# Side-chain variants of a minibinder against methylaspartate mutase

The target was methylaspartate mutase from Actinomycetes.

Target sequence: MKRLVLLSSVSSDAHTWNLVYLQLLIEELGHDVVNLGACVPDGLLVESALRHGPDLVVLSTVNGHGYGDGKRVITALRAQQALRNTPVVIGGKLGVAGPLEPERVDELRAAGFDAVFGTDAGAEELRRFIGDLVPTSAGGELVT

Starting minibinder sequence: SKGLSEKEVRRIVRLFNKNQKLYAEYKIESHKKNSSKTEEELIQEIRDDFEYDSRLMLDYIFN

The predicted pose of the binder on its target:
């Protein structure tokens, strides 16, 4: 089933290639992508998500600040009732020294992310997550 | 390992350039609102970021 994916970085992250690479991967899976680019302000991200009504929001950040930036961004997204059930994931180089500690990953999930991906296997994890997406009309029958 | 066609390479470059333009626009707008950096420092930062990401893109295309 063809889906619409909103792809974005966060306001502190200027890296661009990771987003282009992910767009190619998501398109290879047969989906449409709205790519907002790097250094995206929180307000633009929220506005874009409301406007496009995507089936999935993918955040990619590689500057090592993904815990703090991730918490801020997911809080803004989940404050929107229309986005309460939209799948939102984050991946990349989320910590300065590498992957985040499990406690911080748990905090990001508790704040509203549906998945948090590590640096080395992130693209493969995203591919599997997209392959397992449940159609929006059947969302109440999700199984872990 | 990729075996990219000329058409695929051109599309990758187009997407990269589009994203670089959006990034630069956001960064310039942010600088106008609140920044201690000079315009020269901002331009150099944008140039350095472009060089870094361009190397990654070219490595993907040719490897």
């Amino acid at each position: 089933m063809k889906r619409l994916v909103l792809l974005s970085s966060v306001s502190s992250d200027a890296h661009t290639w990771n987003l282009v690479y992910l767009q190619l991967l998501i398109e290879e899976l047969g989906h449409d992508v709205v790519n907002l680019g790097a250094c995206v302000p929180d307000g633009l991200l929220v506005e874009s998500a409301l406007r496009h009504g995507p089936d999935l929001v993918v955040l990619s950040t590689v500057n090592g600040h993904g815990y703090g930036d991730g918490k801020r961004v997911i809080t803004a997204l989940r404050a929107q009732q229309a986005l309460r059930n939209t799948p939102v994931v984050i991946g990349g180089k989320l910590g300065v020294a590498g992957p985040l500690e499990p406690e911080r990953v748990d905090e990001l999930r508790a704040a509203g992310f549906d998945a948090v991906f590590g640096t080395d296997a992130g693209a493969e994890e995203l591919r599997r997550f997209i392959g397992d997406l449940v159609p929006t009309s059947a969302g109440g029958e999700l199984v872990t | 390992s990729k075996g990219l066609s000329e058409k695929e390479v051109r599309r990758i470059v187009r997407l990269f350039n589009k994203n670089q333009k959006l990034y630069a626009e956001y960064k310039i707008e942010s600088h106008k609102k609140n920044s201690s950096k000079t315009e020269e420092e901002l331009i150099q930062e944008i140039r350095d970021d472009f060089e870094y990401d361009s190397r990654l893109m070219l490595d993907y295309i040719f490897n």

All structures and effects on binding were computational judgments of a modelled interface, not measurements.

## The middle of helix 1

The first step, Phe16Ile, replaced a phenylalanine in the binder's first helix that rested against target Thr16 and Val20. Predicted binding deteriorated sharply, and the starting design remained the current lead. The variant could not be placed reliably on the target. A shorter, β-branched side chain may have fitted this site or its helix poorly.

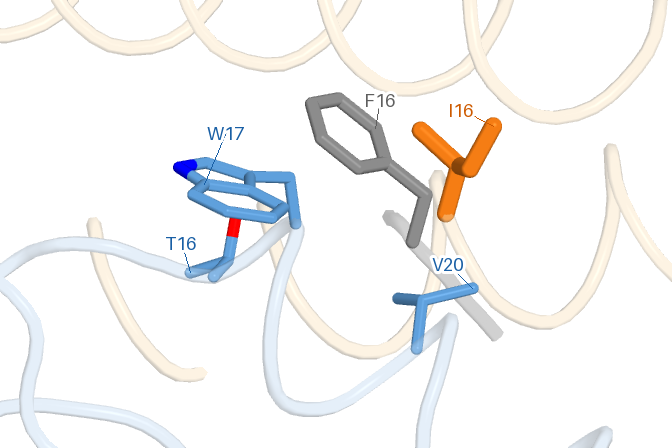
Phe16Ile, with the old side chain in gray, the new one in orange, and target Thr16, Trp17 and Val20 in blue. Each close-up shows one of several predicted models, with close polar atoms joined by dashes; the text counts only contacts that most of the models share.

Leu15Tyr altered the neighbouring binder residue, which lay against target Gln23. In models of the complex, this variant bound far less favorably than the current lead and was set aside. No dependable binding geometry emerged, possibly because the rigid aromatic ring needed more room than the leucine site offered.

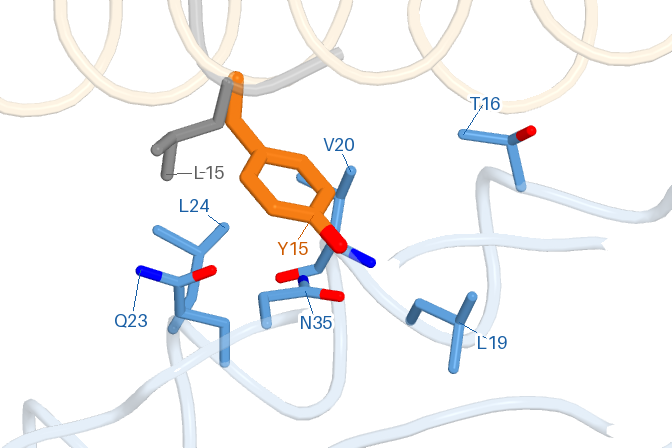
Leu15Tyr, laid onto the earlier design's pose, near target Leu19, Val20, Gln23 and Leu24.

Gln20Tyr exchanged a helix 1 glutamine that both touched target Thr16 and hydrogen-bonded to it. Predicted affinity held, and the lead was unchanged. The tyrosine only grazed Thr16, and binder Asn19 also lost its contact with that residue. The glutamine's hydrogen bond therefore seemed dispensable in this background.

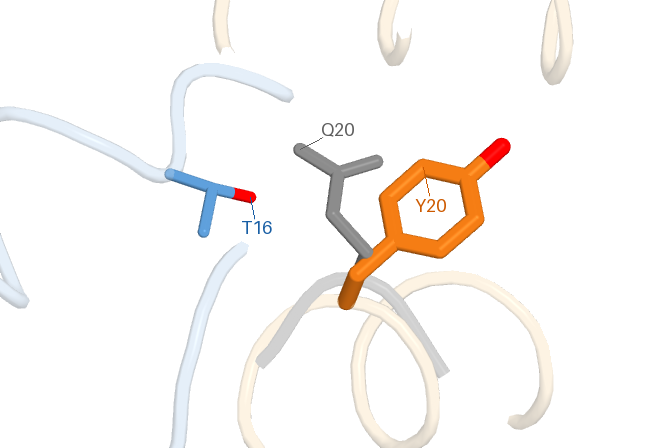
Gln20Tyr beside target Thr16.

## The target loops around His15 and Ala38

In helix 2, Asp53Glu lengthened an acidic residue that contacted target His15, Thr16 and Trp17 and hydrogen-bonded to the backbone of Thr16 and Trp17. Computationally, the binder carrying it bound more favorably, and it became the current lead. Glu53 kept the backbone bonds and the His15 contact, and exchanged the packing against Thr16 and Trp17 for a further hydrogen bond to Thr16. Binder Tyr52 meanwhile loosened from His15. The extra methylene probably let the side chain meet the polar groups of this segment at a better distance or angle.

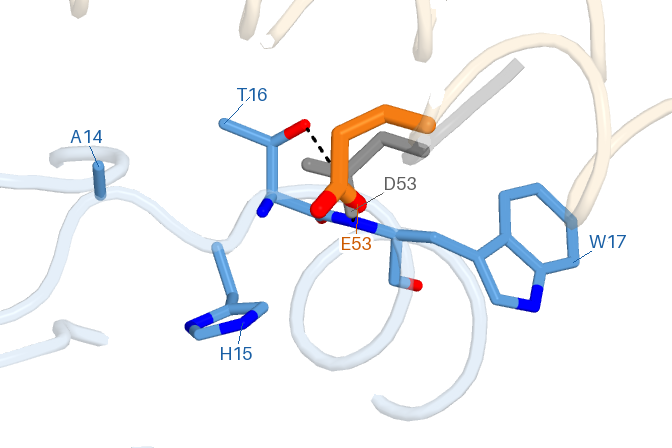
Asp53Glu with target Ala14, His15, Thr16 and Trp17.

Tyr26Arg changed a helix 1 tyrosine that hydrogen-bonded to the backbone of target Leu36 and lay across Ala38, Cys39, Val40 and Leu44. With it in place, the target was predicted to be engaged better, and the mutation was carried forward alongside Asp53Glu. Arg26 bonded to the backbone of both Leu36 and Ala38 while retaining only Cys39 as a packing partner, and binder Asn19 gained a hydrogen bond to target Asn35. Exposed loop carbonyls are natural acceptors for a guanidinium group, and satisfying them plausibly outweighed the lost hydrophobic contact.

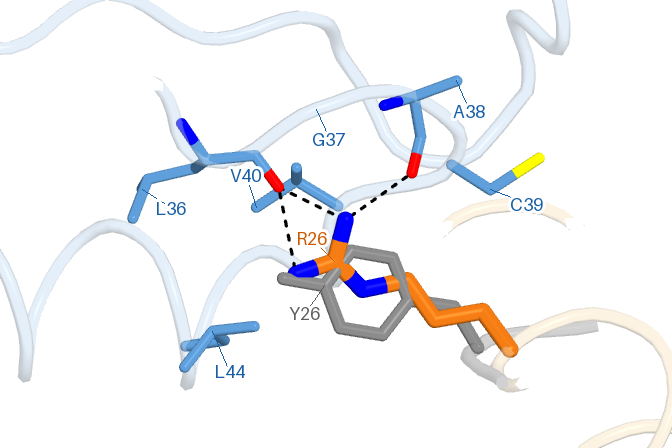
Tyr26Arg with target Leu36, Ala38, Cys39, Val40 and Leu44.

Arg26Ile then put a nonpolar side chain in place of the arginine that bridged target Leu36 and Ala38. In the prediction, this binder appeared to underperform the current lead, so arginine stayed. Isoleucine settled against target Cys39, Val40 and Pro41, but its side chain could donate no hydrogen bonds. Nonpolar contact alone was apparently an inadequate substitute at this loop.

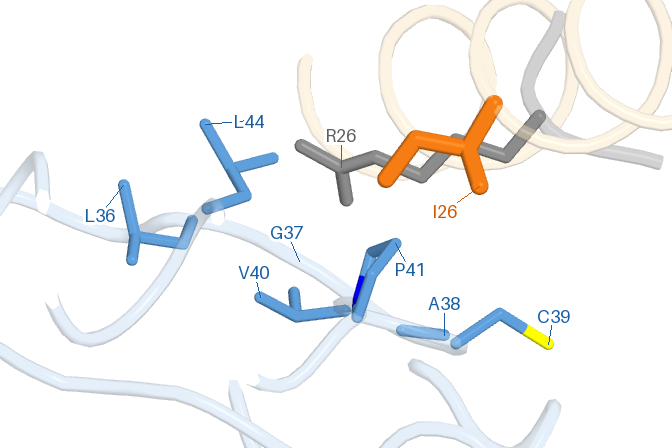
Arg26Ile beside the target segment from Leu36 to Pro41.

## The binder's N-terminus and the target's helical face

Lys2Arg affected a loop residue near the binder's N-terminus that had no persistent contact with the target. Computed binding held steady, and the mutation was not retained. The arginine likewise found no stable partner, as might be expected when one basic residue replaces another away from the interface.

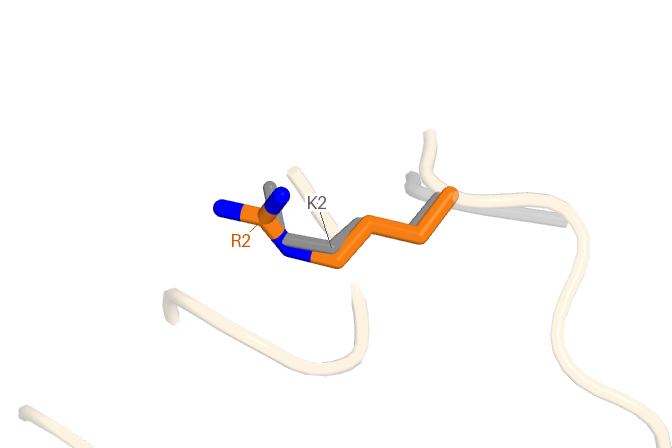
Lys2Arg, with no target residue near enough to be drawn.

Tyr60Met removed a helix 2 ring that leaned on target Trp17 and Tyr21. In the modelled complex, the variant bound far less favorably than the current lead and was discarded. Its position on the target was too uncertain for contacts to be assigned. A flexible methionine probably could not reproduce the broad, flat surface that tyrosine presented to these aromatic residues.

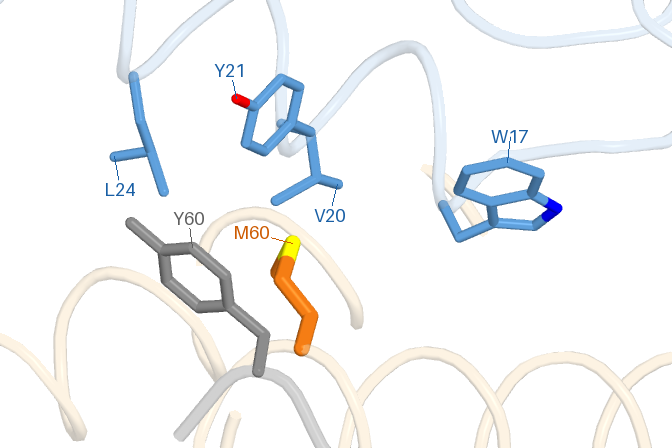
Tyr60Met with target Trp17, Val20, Tyr21 and Leu24.

Arg11Lys exchanged the helix 1 residue that formed a salt bridge with target Glu27. Affinity was predicted to hold, and the lead kept its arginine. Lysine preserved the salt bridge and added a contact with target Leu24, suggesting that either positively charged group could serve here.

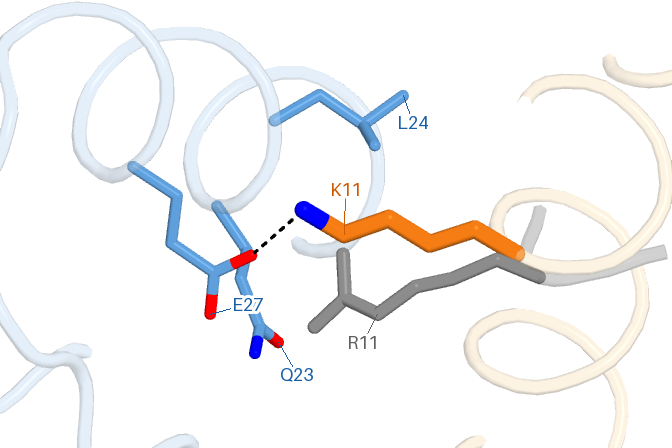
Arg11Lys with target Gln23, Leu24 and Glu27.

## Helix 1 opposite target Thr16 and the Asn35 region

Asn19His replaced a binder asparagine that touched target Thr16 and Val20 and hydrogen-bonded to Asn35 in a target strand. Computationally, the variant bound comparably to the current lead and did not displace it. Histidine maintained the hydrogen bond and sat against Thr16, Asn35 and Gly37, so its ring seemed to fill much the same role as the amide.

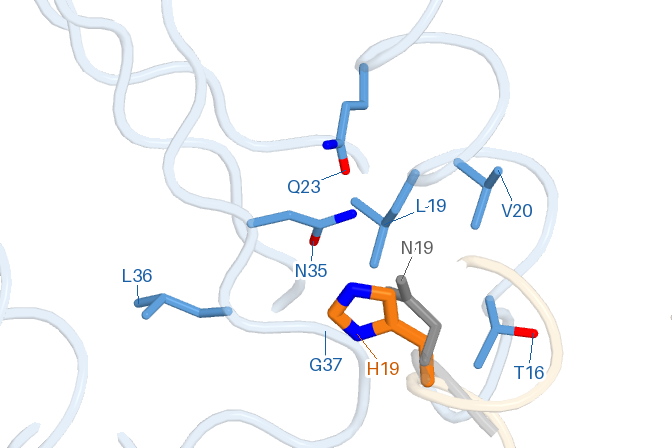
Asn19His with target Thr16, Val20, Asn35 and Gly37.

The next step, Asn19Leu, substituted hydrocarbon for the same Asn35-bonded amide. The modelled target was engaged as well as by the current lead, which again stood. Leucine contacted target Thr16, Leu19 and Asn35 without a hydrogen bond. Elsewhere, binder Phe16 made firmer contact with target Thr16 and Val20, and binder Glu53 traded a hydrogen bond to Thr16 for packing. Gains in packing may have balanced the polar losses.

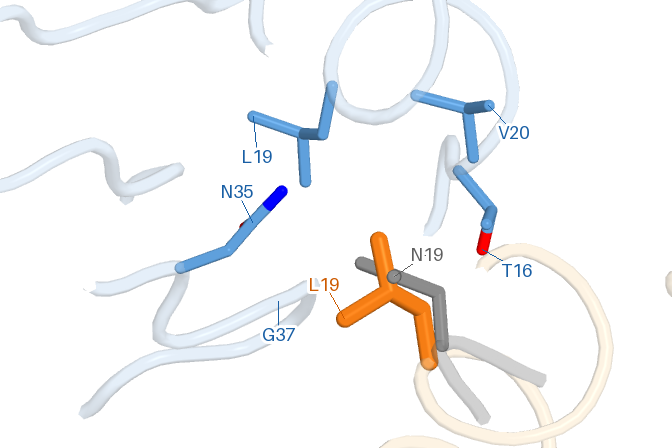
Asn19Leu with target Thr16, Leu19, Val20 and Asn35.

Phe16Tyr added a hydroxyl to a binder ring that, in the current lead, only brushed target Thr16, Trp17 and Val20. The variant was predicted to underperform the lead and was dropped. Tyrosine made the same faint contacts, so these did not explain the decline. One possibility was that the site disfavored a polar group.

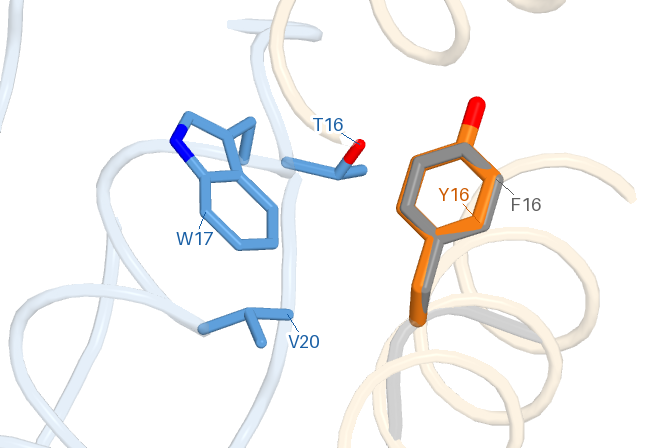
Phe16Tyr with target Thr16, Trp17 and Val20.

Arg26Gln placed a shorter, neutral donor where the binder's arginine bonded to the backbone of target Leu36 and Ala38 and touched Cys39. Predicted binding deteriorated, and arginine was kept. Glutamine lost those bonds and merely skimmed target Ala38, Cys39, Pro41 and Leu44. Together with the tyrosine and isoleucine results, this suggested that the loop rewarded arginine's reach and its capacity to bridge backbone carbonyls.

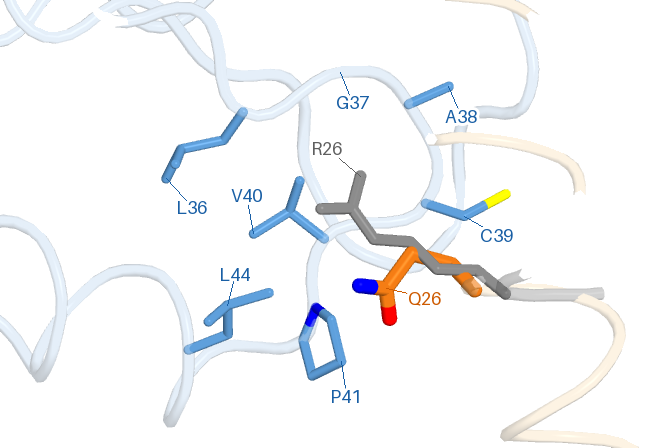
Arg26Gln with target Leu36, Ala38, Cys39, Pro41 and Leu44.

## The target segment from Ala14 to Val20 and the interface margins

Asp49Asn neutralized a helix 2 aspartate that had only glancing contact with target Ala14. As a result, predicted affinity increased, and this variant became the current lead. Asn49 formed a hydrogen bond to the Ala14 backbone. An amide can donate to a backbone carbonyl whereas a charged carboxylate cannot, which offered a likely explanation for a gain made with almost no change in size.

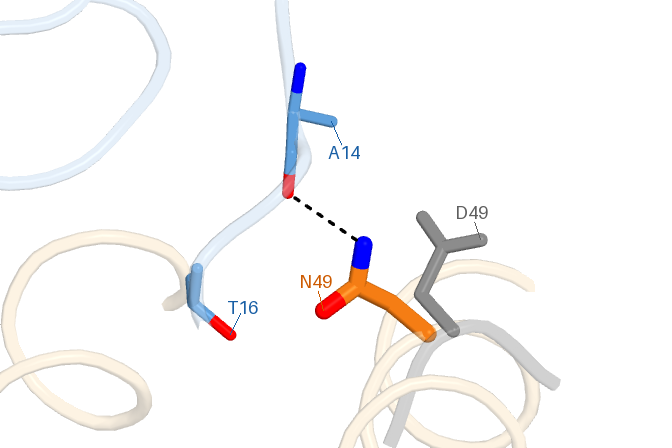
Asp49Asn with target Ala14 and Thr16.

Val9Ile enlarged a helix 1 residue that made no lasting contact with the target. The binder carrying it was computed to bind comparably to the current lead, and valine remained. Isoleucine also stayed clear of the target, so its additional carbon presumably had nothing to contribute to the interface.

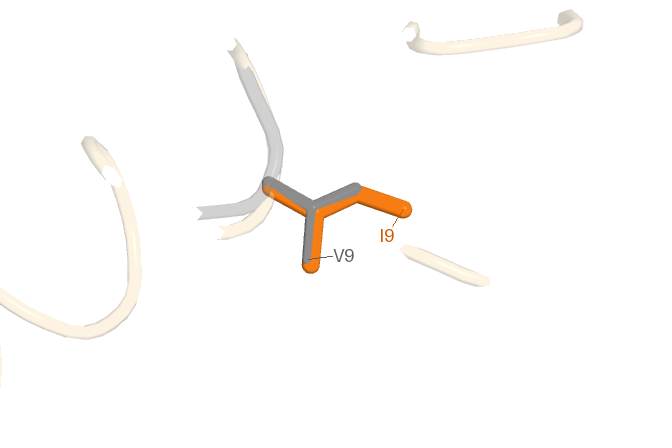
Val9Ile, with no target residue within drawing range.

Phe16Arg introduced a charge where the binder's phenylalanine lightly met target Thr16, Trp17 and Val20. With it in place, the target was predicted to be engaged worse, and the mutation was not kept. Arginine retained only a marginal contact with Val20. Since isoleucine and tyrosine had also fared worse than phenylalanine, the position seemed to prefer a wholly nonpolar ring, although the sparse contacts left the cause uncertain.

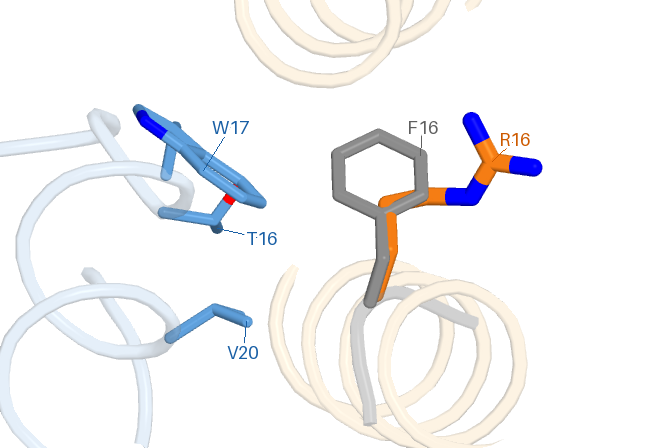
Phe16Arg with target Thr16, Trp17 and Val20.

Tyr52His reduced the size of a helix 2 ring that was only loosely associated with target His15. In the prediction, the binder appeared to match the current lead, which was retained. Histidine had no consistent target contact. This agreed with the Asp53Glu step, in which Tyr52 had loosened while modelled binding improved, and implied that the ring contributed little.

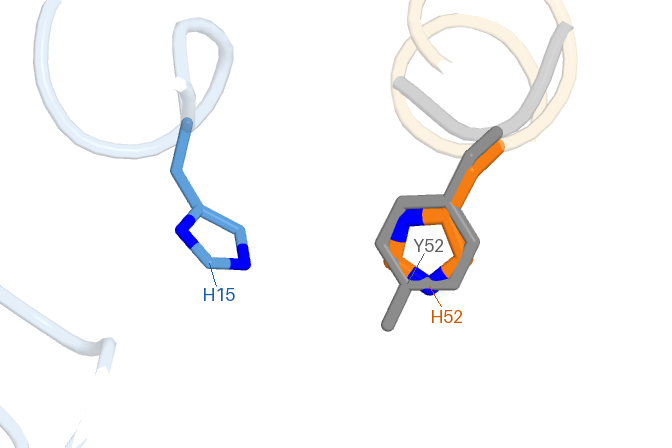
Tyr52His beside target His15.

Glu53Gln removed the charge from the binder residue that lay against target His15 and hydrogen-bonded to Thr16 and to the backbone of Thr16 and Trp17. Predicted binding held steady, and glutamate stayed in the lead. Glutamine reproduced these interactions and added packing against Thr16. The advantage of glutamate over aspartate thus probably came from length and hydrogen-bond geometry, with little need for a negative charge.

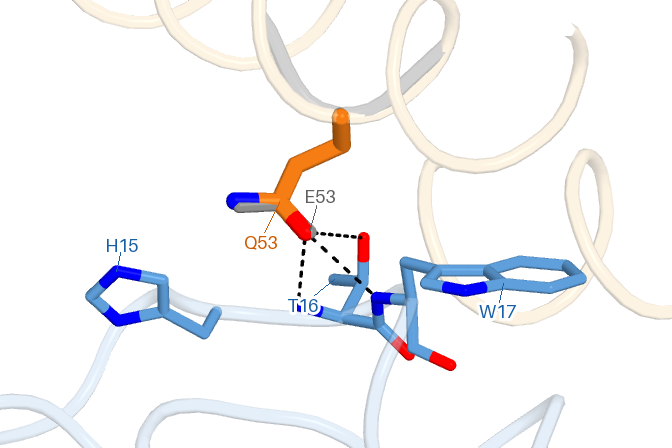
Glu53Gln with target His15, Thr16 and Trp17.

Leu22Ile shifted the branch point of a helix 1 side chain that grazed target Asn35, Leu36 and Gly37. In models of the complex, the variant bound as favorably as the current lead and was not adopted. Isoleucine kept slight contact with Leu36 and Gly37, and the position was probably too peripheral to distinguish the isomers.

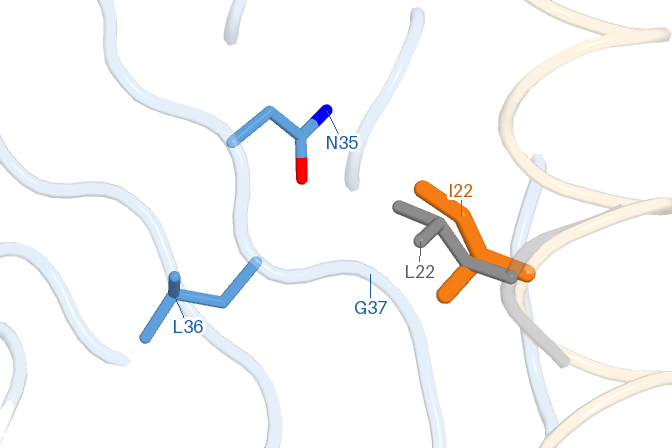
Leu22Ile with target Asn35, Leu36 and Gly37.

## The interface as a whole

The best design of the series carried Tyr26Arg + Asp49Asn + Asp53Glu. It was predicted to bind far better than the starting design, and its interface was modelled with confidence.

Final sequence: SKGLSEKEVRRIVRLFNKNQKLYAERKIESHKKNSSKTEEELIQEIRDNFEYESRLMLDYIFN

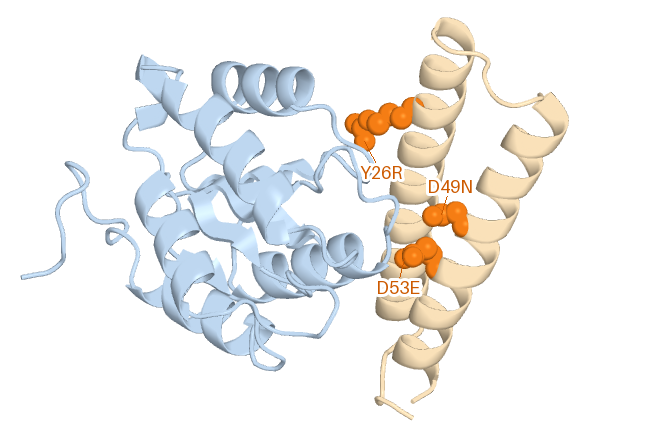
The whole final complex, with the target in pale blue, the binder in pale orange, and the side chains changed by Tyr26Arg + Asp49Asn + Asp53Glu as orange spheres.

The predictions favored a binder that offered well-placed hydrogen bonds to the target's loops, particularly their backbone. At binder position 26 this meant arginine, reaching target Leu36 and Ala38, in preference to tyrosine, isoleucine or glutamine. At position 49 it meant asparagine over aspartate opposite target Ala14. At position 53 it meant a polar side chain as long as glutamate or glutamine, addressing target Thr16 and Trp17.

Along the target's helical face, the predictions favored keeping binder Tyr60 against Trp17 and Tyr21, binder Leu15 against Val20, Gln23 and Leu24, and phenylalanine at position 16. The substitutions most to be avoided were methionine at 60, tyrosine at 15 and isoleucine at 16, while tyrosine and arginine at 16 were also unfavorable. Binder Ile12, Leu56 and Met57 completed the nonpolar surroundings of target Trp17, and binder Tyr23 covered target Ala14, Ala38 and Cys39, but none of these positions was varied.

Elsewhere the predictions allowed latitude. Binder position 11 accepted arginine or lysine opposite target Glu27, position 19 accepted asparagine, histidine or leucine, and the mutations tried at positions 2, 9, 20, 22 and 52 left computed binding essentially unchanged.